# Side-chain changes at an antibody interface with THEM4

This site on the acyl-coenzyme A thioesterase THEM4, from unclassified Gammaproteobacteria, posed a mixed chemical problem. A helix carried leucines among charged side chains, and an acidic loop led from it into a strand with exposed backbone groups. A binder had to cover the nonpolar surface without leaving charges or hydrogen-bonding groups buried and unpaired.

Target sequence: MTESSQVQERVILLLRRKFLELDLDVRIPPPVFTAMQGSVIAFDGVNHTMQARFPVTESTLNPFGNMQGGMIAAAIDNTLGPLSMLAAPPNYTRNLEIKYRRPVSGGTEYLDVHCRLEERKNRQLIFSAIVTDADGEEFASARAVHWILEMKK

Starting antibody Fv, heavy and light variable domains: VH: QVQLVQSGAEVKKPGSSVKVSCRASGGTFANKTISWVRQAPGQGLEWMGGIIPLYGTTHYAQKFQGRVTITADASTSTAYMELSSLRSEDTAVYYCARAVKFILTEYGRTYNILVYWGQGTLVTVSS VL: AIRMTQSPSSVSASVGDRVTITCRASQSIYDHLAWYQQKPGKAPKLLIYSAELLKSGVPSRFSGSGSGTDFTLTISSLQPEDFATYYCQQDNNGISTFGPGTKVDIK

Predicted structure:
Amino acid sequence: MTESSQVQERVILLLRRKFLELDLDVRIPPPVFTAMQGSVIAFDGVNHTMQARFPVTESTLNPFGNMQGGMIAAAIDNTLGPLSMLAAPPNYTRNLEIKYRRPVSGGTEYLDVHCRLEERKNRQLIFSAIVTDADGEEFASARAVHWILEMKK
Amino acid sequence: QVQLVQSGAEVKKPGSSVKVSCRASGGTFANKTISWVRQAPGQGLEWMGGIIPLYGTTHYAQKFQGRVTITADASTSTAYMELSSLRSEDTAVYYCARAVKFILTEYGRTYNILVYWGQGTLVTVSS
Amino acid sequence: AIRMTQSPSSVSASVGDRVTITCRASQSIYDHLAWYQQKPGKAPKLLIYSAELLKSGVPSRFSGSGSGTDFTLTISSLQPEDFATYYCQQDNNGISTFGPGTKVDIK
């Protein structure tokens, strides 16, 4: 989609600017995001939300033909990462808690991950996420805590 | 705050060499590209070469190949540019600059963005 | 080696004018293009990187565009502090080249 590719290009540009200002050498998108064939399809810098899309591919399946829970976790974390870097100072994942509500069969075309920054408490960032298919059916939900890095002078 | 401080001005005779230093502070040094750029009086900017201190990897502009040597000492966060066989046309202000690097992974393209610049070092070559 | 040209070599302009500077590469450099401002006796200052990205702290009247071989720096409304020399620079493949510069003088 031309519109969704414009959103991703904008997010990449915002991240490039942020990282240059922070004096951080980076690879954009992260290699893991590209390896999962992820794409950013929506971003709201005011309300701090991001939606990313990940195909369900053969390489993500467990022995039973369902997407591995660890790969679903990676999709969530790959969405939280860019959102957190645009919404806050440099930070890292402290906790990621996932509830897996339904198996994602290998027949599923893609998942959408919808992330939101819910709260900032000092150096803590609290995120929520939901994982849906193309029909909006929820497959998983998550809560994450990120910690803002301490800057020494 | 990243800061680059260069050694002081020099007056040199033709045929000699000069070594200009560039000390970095505020930020990381070893994995950052340091470039050297010169500017003769009334002239434009001319890239001479650069180094990645951690690897010792150097690149030189063709014009200076064989006359310029760029080195770095990560323990002191200092880069050096040495220009040999000096001529009057080497009279210039010599700048160091330090990059921020990023790679677009979809295309494998690397960008080195010269964000931080030293104050410049005037080298005068007089007969 | 990649050759860089700039046009015009100089321009006389008044405060408030729109100024356009072009930069051309001898072969495609994609968007590996930066713009610098330099005032007499000072080091160059980065304005634009990756063809169109504005460096933090640079006024929004500066903008960059282009890809491939043709690039443009635009100052939408020239201010007194903008009288300087402007250089483009390519950084493709670890070898860099600056353009010859464009001097912007007060009319």

Structures and binding outcomes alike came from computation, and none was measured. Residues were numbered sequentially along each chain, not by an antibody convention. Each step was compared with the working design, the best obtained up to that point.

## The helix and the acidic loop

Step 1 combined light p.Tyr49Ala and light p.Leu53Pro. Light Tyr49, a framework residue, had rested on target Leu20, while light Leu53 in CDR-L2 had lain against target Leu13, Arg16 and Arg17. This form was predicted to perform far worse against the target than the working design. No reliable bound arrangement emerged. Alanine removed an aromatic surface and proline may have distorted the loop, but their effects could not be separated.

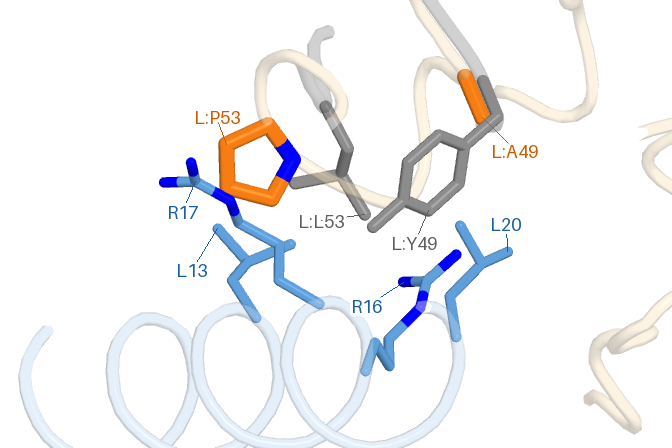
Light p.Tyr49Ala and p.Leu53Pro are overlaid on the earlier pose near target Leu13, Arg16, Arg17 and Leu20, with old side chains gray, new ones orange and target residues blue. These views use one predicted model apiece and draw its polar contacts as dashes; some don't hold up in repeat predictions, and the text doesn't count them.

Step 2 introduced heavy p.Arg98Lys at the base of CDR-H3, where arginine had formed a salt bridge with target Asp23. With this change, recognition was expected to deteriorate sharply. Lysine kept the bridge, although light Lys55 lost contact with target Leu20. Positive charge alone therefore seemed insufficient. The broad guanidinium group may have supported the loop's geometry, but the contacts did not explain so large a penalty.

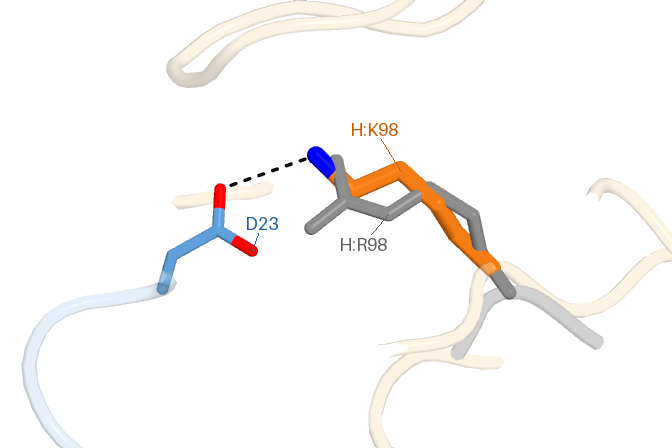
Heavy p.Arg98Lys is shown beside target Asp23.

Step 3 made heavy p.Lys101Arg in CDR-H3. The lysine had leaned on target Asp25, and its backbone had hydrogen-bonded to that residue and to the backbone of target Val26. The computed effect on binding was favorable, and the change was carried forward. Arginine preserved these contacts and added a salt bridge to target Asp25. Elsewhere, heavy Phe102 reached target Phe19, and light Lys55 formed a salt bridge with target Glu21. Better charge pairing plausibly accounted for the gain.

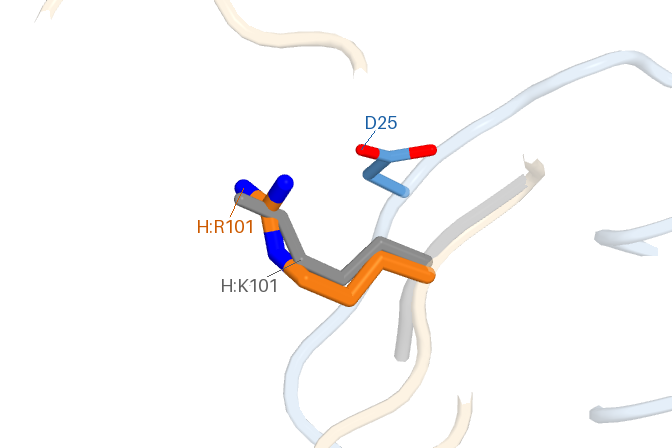
Heavy p.Lys101Arg is shown with target Asp25.

Step 4 tested heavy p.Val100Met at the neighboring position, where valine had touched target Leu20. The methionine form was modelled as performing far worse than the working design. It could not be placed on the target with confidence, suggesting that a long, flexible side chain fitted poorly into space suited to a compact, branched one.

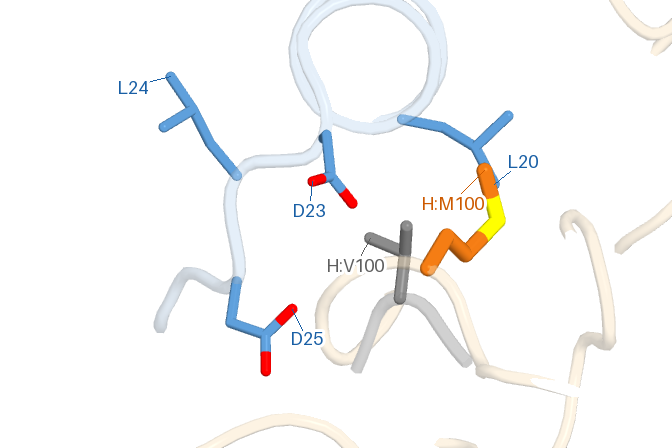
Heavy p.Val100Met is superimposed on the earlier pose near target Leu20, Asp23, Leu24 and Asp25.

Step 5 paired heavy p.Phe102Tyr with light p.Tyr49Phe. Heavy Phe102 had nestled among target Arg16, Phe19, Leu20 and Val26, and light Tyr49 had met target Leu20. Once both changes were made, predicted recognition deteriorated. Heavy Tyr102 retained only target Arg16 and Val26, light Phe49 touched target Arg17 and Leu20, and light Lys55 disengaged from target Leu20 and Glu21. The added hydroxyl may have been unwelcome in a largely nonpolar recess, although the light-chain change could also have contributed.

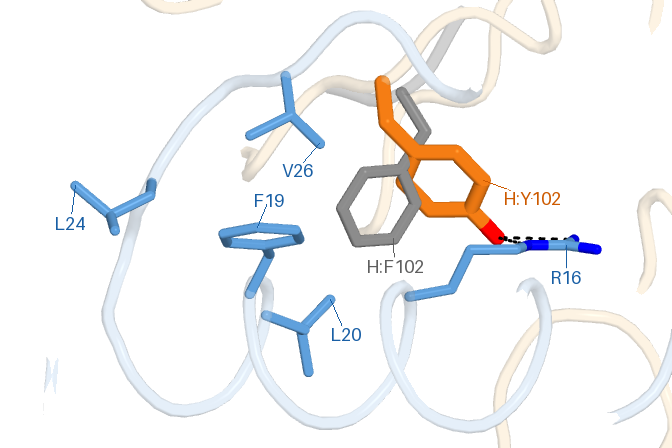
Heavy p.Phe102Tyr is shown among target Arg16, Phe19, Leu20, Leu24 and Val26.

## The CDR-H3 tip and the light-chain rim

Step 6 introduced heavy p.Gly108Pro at a CDR-H3 position with no persistent target contact. The predicted effect on binding was about neutral, and the change was not retained. Proline likewise stayed clear of the target, while heavy Glu106 came against target Pro29. The loop apparently tolerated a stiffer residue without benefiting from it.

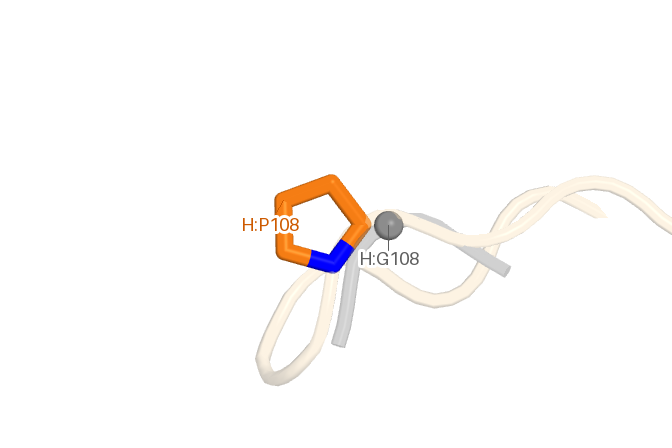
Heavy p.Gly108Pro is shown with no target residue near enough to draw.

Step 7 combined light p.Asp31Glu in CDR-L1 with light p.Leu54Gln in CDR-L2. The old residues had only grazed target Arg16 and Arg17, respectively. This form was predicted to outperform the working design, and both changes were carried forward. Light Glu31 formed a salt bridge with target Arg16, whereas light Gln54 remained marginal. Light Ser56 gained a hydrogen bond to target Glu21, and heavy Glu106 met target Pro29. In exchange, light Ser50 lost its hydrogen bond to target Arg16, and heavy Phe102 left target Phe19. Glutamate's longer reach offered one explanation, but neither change was tested alone.

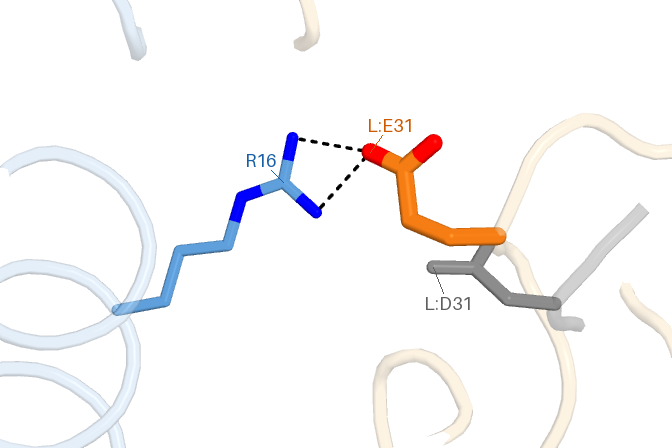
Light p.Asp31Glu is shown beside target Arg16.

## The strand edge and its flanks

Step 8 made heavy p.Ile103Phe in CDR-H3. Isoleucine had lain against target Arg27 while its backbone paired with those of target Val26 and Ile28. With phenylalanine in place, recognition was expected to decline. The ring-bearing residue touched target Asp25, Val26 and Arg27, but the backbone bond to target Ile28 disappeared, as did the contact between heavy Glu106 and target Pro29. Beta-branched residues favor extended backbones, so isoleucine probably supported a strand pairing worth more than the added surface contact.

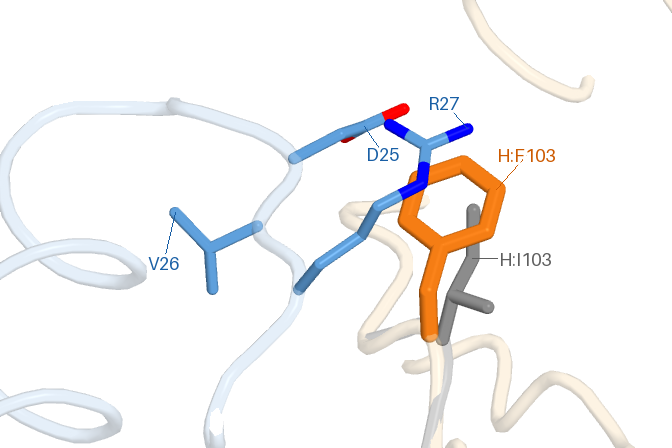
Heavy p.Ile103Phe is shown along target Asp25, Val26 and Arg27.

Step 9 joined heavy p.Thr105Arg with light p.Lys55Arg. The CDR-H3 threonine had hydrogen-bonded to the backbone of target Ile28 and Pro29 and touched target Pro31. The CDR-L2 lysine had lain across target Leu20 and Glu21, forming a salt bridge with the latter. The modelled effect on binding was unfavorable. Heavy Arg105 merely brushed target Ile28, light Arg55 scarcely reached target Glu21, and light Ser56 lost its hydrogen bond to that glutamate. Either arginine may have been too bulky to reproduce the original fit.

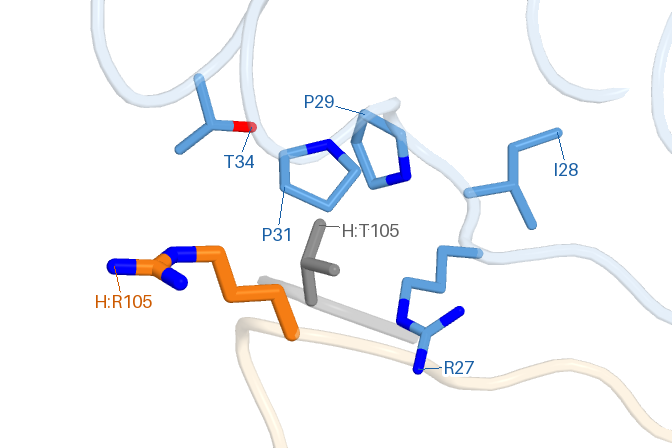
Heavy p.Thr105Arg is shown near target Arg27, Ile28, Pro29, Pro31 and Thr34.

Step 10 comprised heavy p.Thr105Asn, heavy p.Tyr116Ala and light p.Tyr49Ile. Heavy Thr105 had engaged target Ile28, Pro29 and Pro31, heavy Tyr116 at the end of CDR-H3 had skimmed target Asp23, and light Tyr49 had covered target Leu20. Against the target, this form was predicted to fare far worse than the working design. No dependable complex was obtained. Strand pairing, loop support and helix packing may all have suffered, and no single change could be blamed.

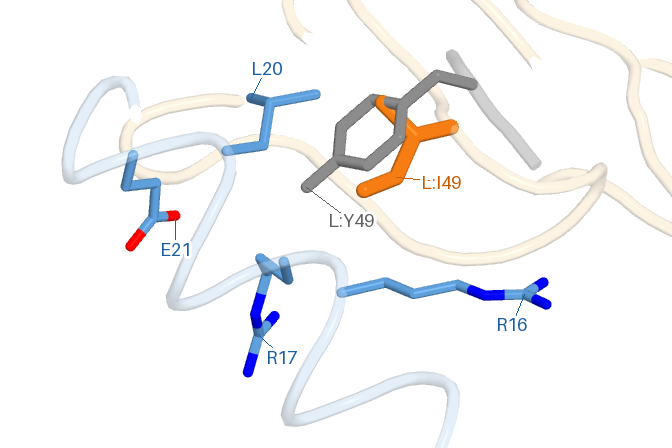
Light p.Tyr49Ile is shown with target Arg16, Arg17, Leu20 and Glu21.

## The charged contacts, helix face and periphery

Step 11 applied heavy p.Arg101Lys and light p.Glu31Asp, restoring the starting residues at both positions. Heavy Arg101 had formed a salt bridge with target Asp25, and light Glu31 with target Arg16. When both were exchanged, computed recognition deteriorated. Both bridges vanished, along with the contacts of heavy Glu106 with target Pro29 and of light Ser56 with target Glu21. Light Ser50 regained its hydrogen bond to target Arg16, and heavy Tyr116 settled on target Asp23, but these apparently did not compensate for the lost charge pairs in this background.

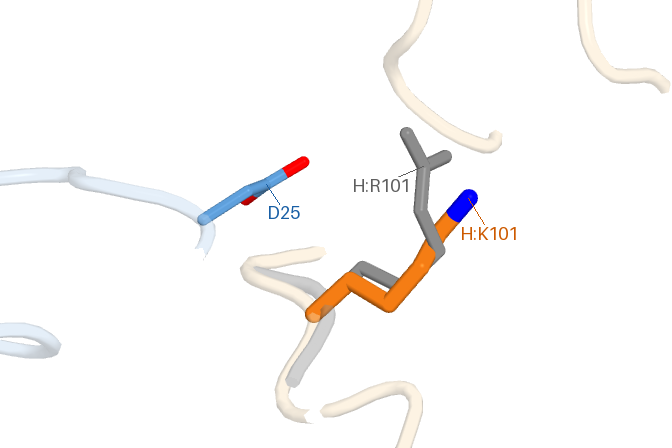
Heavy p.Arg101Lys is shown beside target Asp25.

Step 12 tested light p.Leu53Tyr, where leucine had contacted target Leu13 and Arg16. The predicted effect on binding was strongly unfavorable. Tyrosine kept only target Leu13, and light Lys55 lost both its contact with target Leu20 and its salt bridge to target Glu21. Heavy Thr105 did gain a hydrogen bond to the backbone of target Ile28. The larger ring probably prevented CDR-L2 from seating closely along the helix.

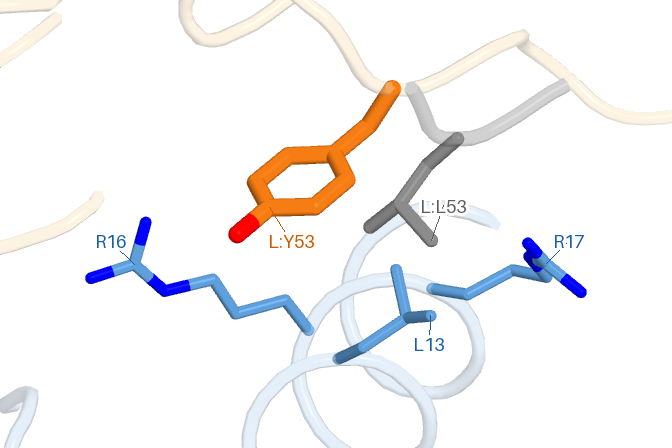
Light p.Leu53Tyr is shown against target Leu13, Arg16 and Arg17.

Step 13 combined heavy p.Thr28Ile in CDR-H1 with heavy p.Gly108Pro. Neither old residue had made lasting contact with the target. This form was computed to perform far worse than the working design. The new residues did not engage the target either, yet heavy Thr105 lost its hold on target Pro29 and Pro31, and heavy Glu106 left target Pro29. The effect seemed indirect, and its cause was unclear. Proline had been neutral in step 6, but in a different background, so the isoleucine was not established as the cause.

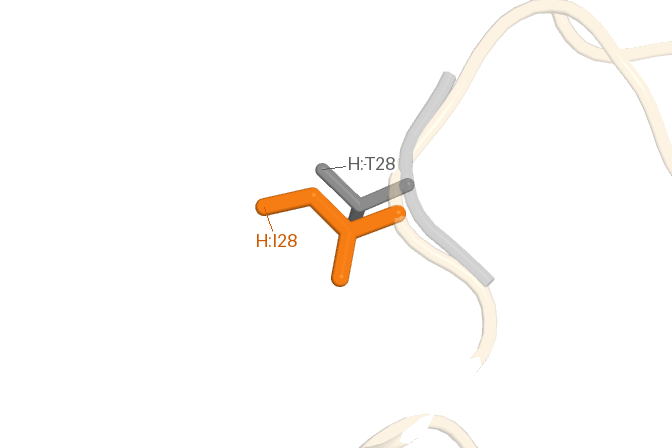
Heavy p.Thr28Ile is shown with no target residue within drawing range.

Step 14 brought together heavy p.Phe102Pro, heavy p.Val115Ile and light p.Glu52Asp. In CDR-H3, heavy Phe102 had contacted target Arg16, Leu20 and Val26, and heavy Val115 had touched target Leu20. Light Glu52 in CDR-L2 had just reached target Leu13. With these changes, recognition was expected to deteriorate severely. The position of the antibody on the target became uncertain. Proline was a plausible cause, since it removed an aromatic ring and constrained the strand-pairing segment, but its effect was not isolated.

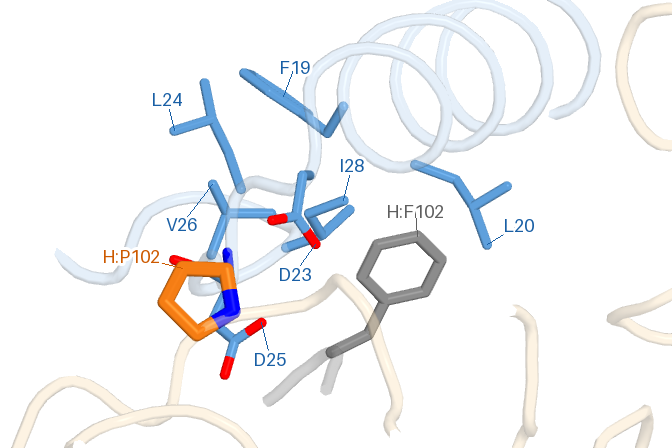
Heavy p.Phe102Pro is overlaid on the earlier pose among target residues including Phe19, Leu20, Val26 and Ile28.

Step 15 combined heavy p.Arg101Lys, heavy p.Tyr111Trp and light p.Glu31Asp. Heavy Arg101 and light Glu31 had paired with target Asp25 and Arg16, respectively, whereas heavy Tyr111 in CDR-H3 had lacked a stable target contact. The predicted effect on binding was favorable, and all three changes were kept. Heavy Trp111 lay against target Arg16, which also accepted a salt bridge from light Asp31 and hydrogen-bonded with light Ser50. Heavy Lys101 maintained the bridge to target Asp25. This variant differed from that of step 11 only by the tryptophan, which isolated its benefit in this background. The broad indole may have held target Arg16 within reach of its light-chain partners.

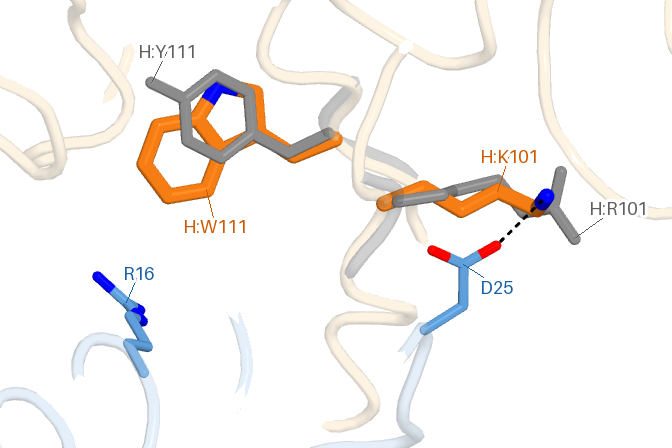
Heavy p.Arg101Lys and p.Tyr111Trp are shown with target Arg16 and Asp25.

## The whole interface

The design from step 15 was the best overall, with a confidently modelled interface and far better predicted binding than the start. It differed from the starting antibody only by heavy p.Tyr111Trp and light p.Leu54Gln.

Final sequence: VH: QVQLVQSGAEVKKPGSSVKVSCRASGGTFANKTISWVRQAPGQGLEWMGGIIPLYGTTHYAQKFQGRVTITADASTSTAYMELSSLRSEDTAVYYCARAVKFILTEYGRTWNILVYWGQGTLVTVSS VL: AIRMTQSPSSVSASVGDRVTITCRASQSIYDHLAWYQQKPGKAPKLLIYSAELQKSGVPSRFSGSGSGTDFTLTISSLQPEDFATYYCQQDNNGISTFGPGTKVDIK

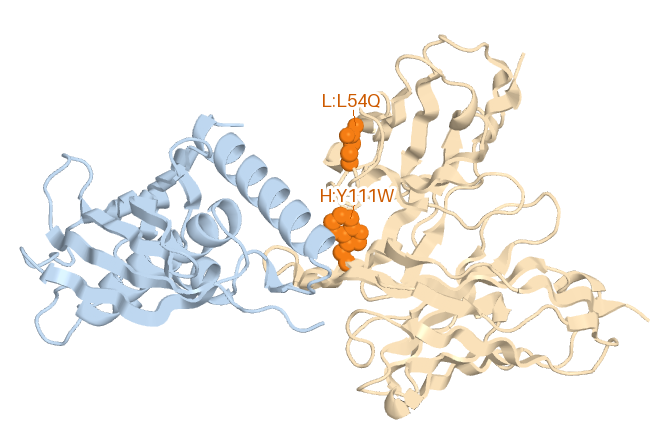
The final complex is shown with the target pale blue, the binder pale orange and the side chains that differ from the start as orange spheres.

The predictions favored an extended CDR-H3 whose backbone at heavy positions 101, 103 and 105 paired with target Val26 and Ile28, with beta-branched side chains at heavy Ile103 and Thr105. They also favored close nonpolar cover of target Leu20, supplied by aliphatic heavy Val100, Ile113 and Val115 and by aromatic heavy Phe102 and light Tyr49. Light Leu53 extended this cover to target Leu13.

Around this core, the preferred design matched charges: heavy Lys32, Arg98 and Lys101 faced target Asp23 and Asp25, and light Lys55 faced target Glu21. Target Arg16 was best served by a broad aromatic at heavy 111 together with an acid at light 31. Without that tryptophan, the longer pair of heavy Arg101 and light Glu31 was preferred.

The predictions argued against the bulkier residues tried at heavy 100, heavy 103 and light 53, and against lysine at heavy 98. Less certainly, because the changes came in groups, they discouraged proline at contact positions and replacement of heavy Thr28, Phe102 or Thr105, or of light Tyr49 or Lys55.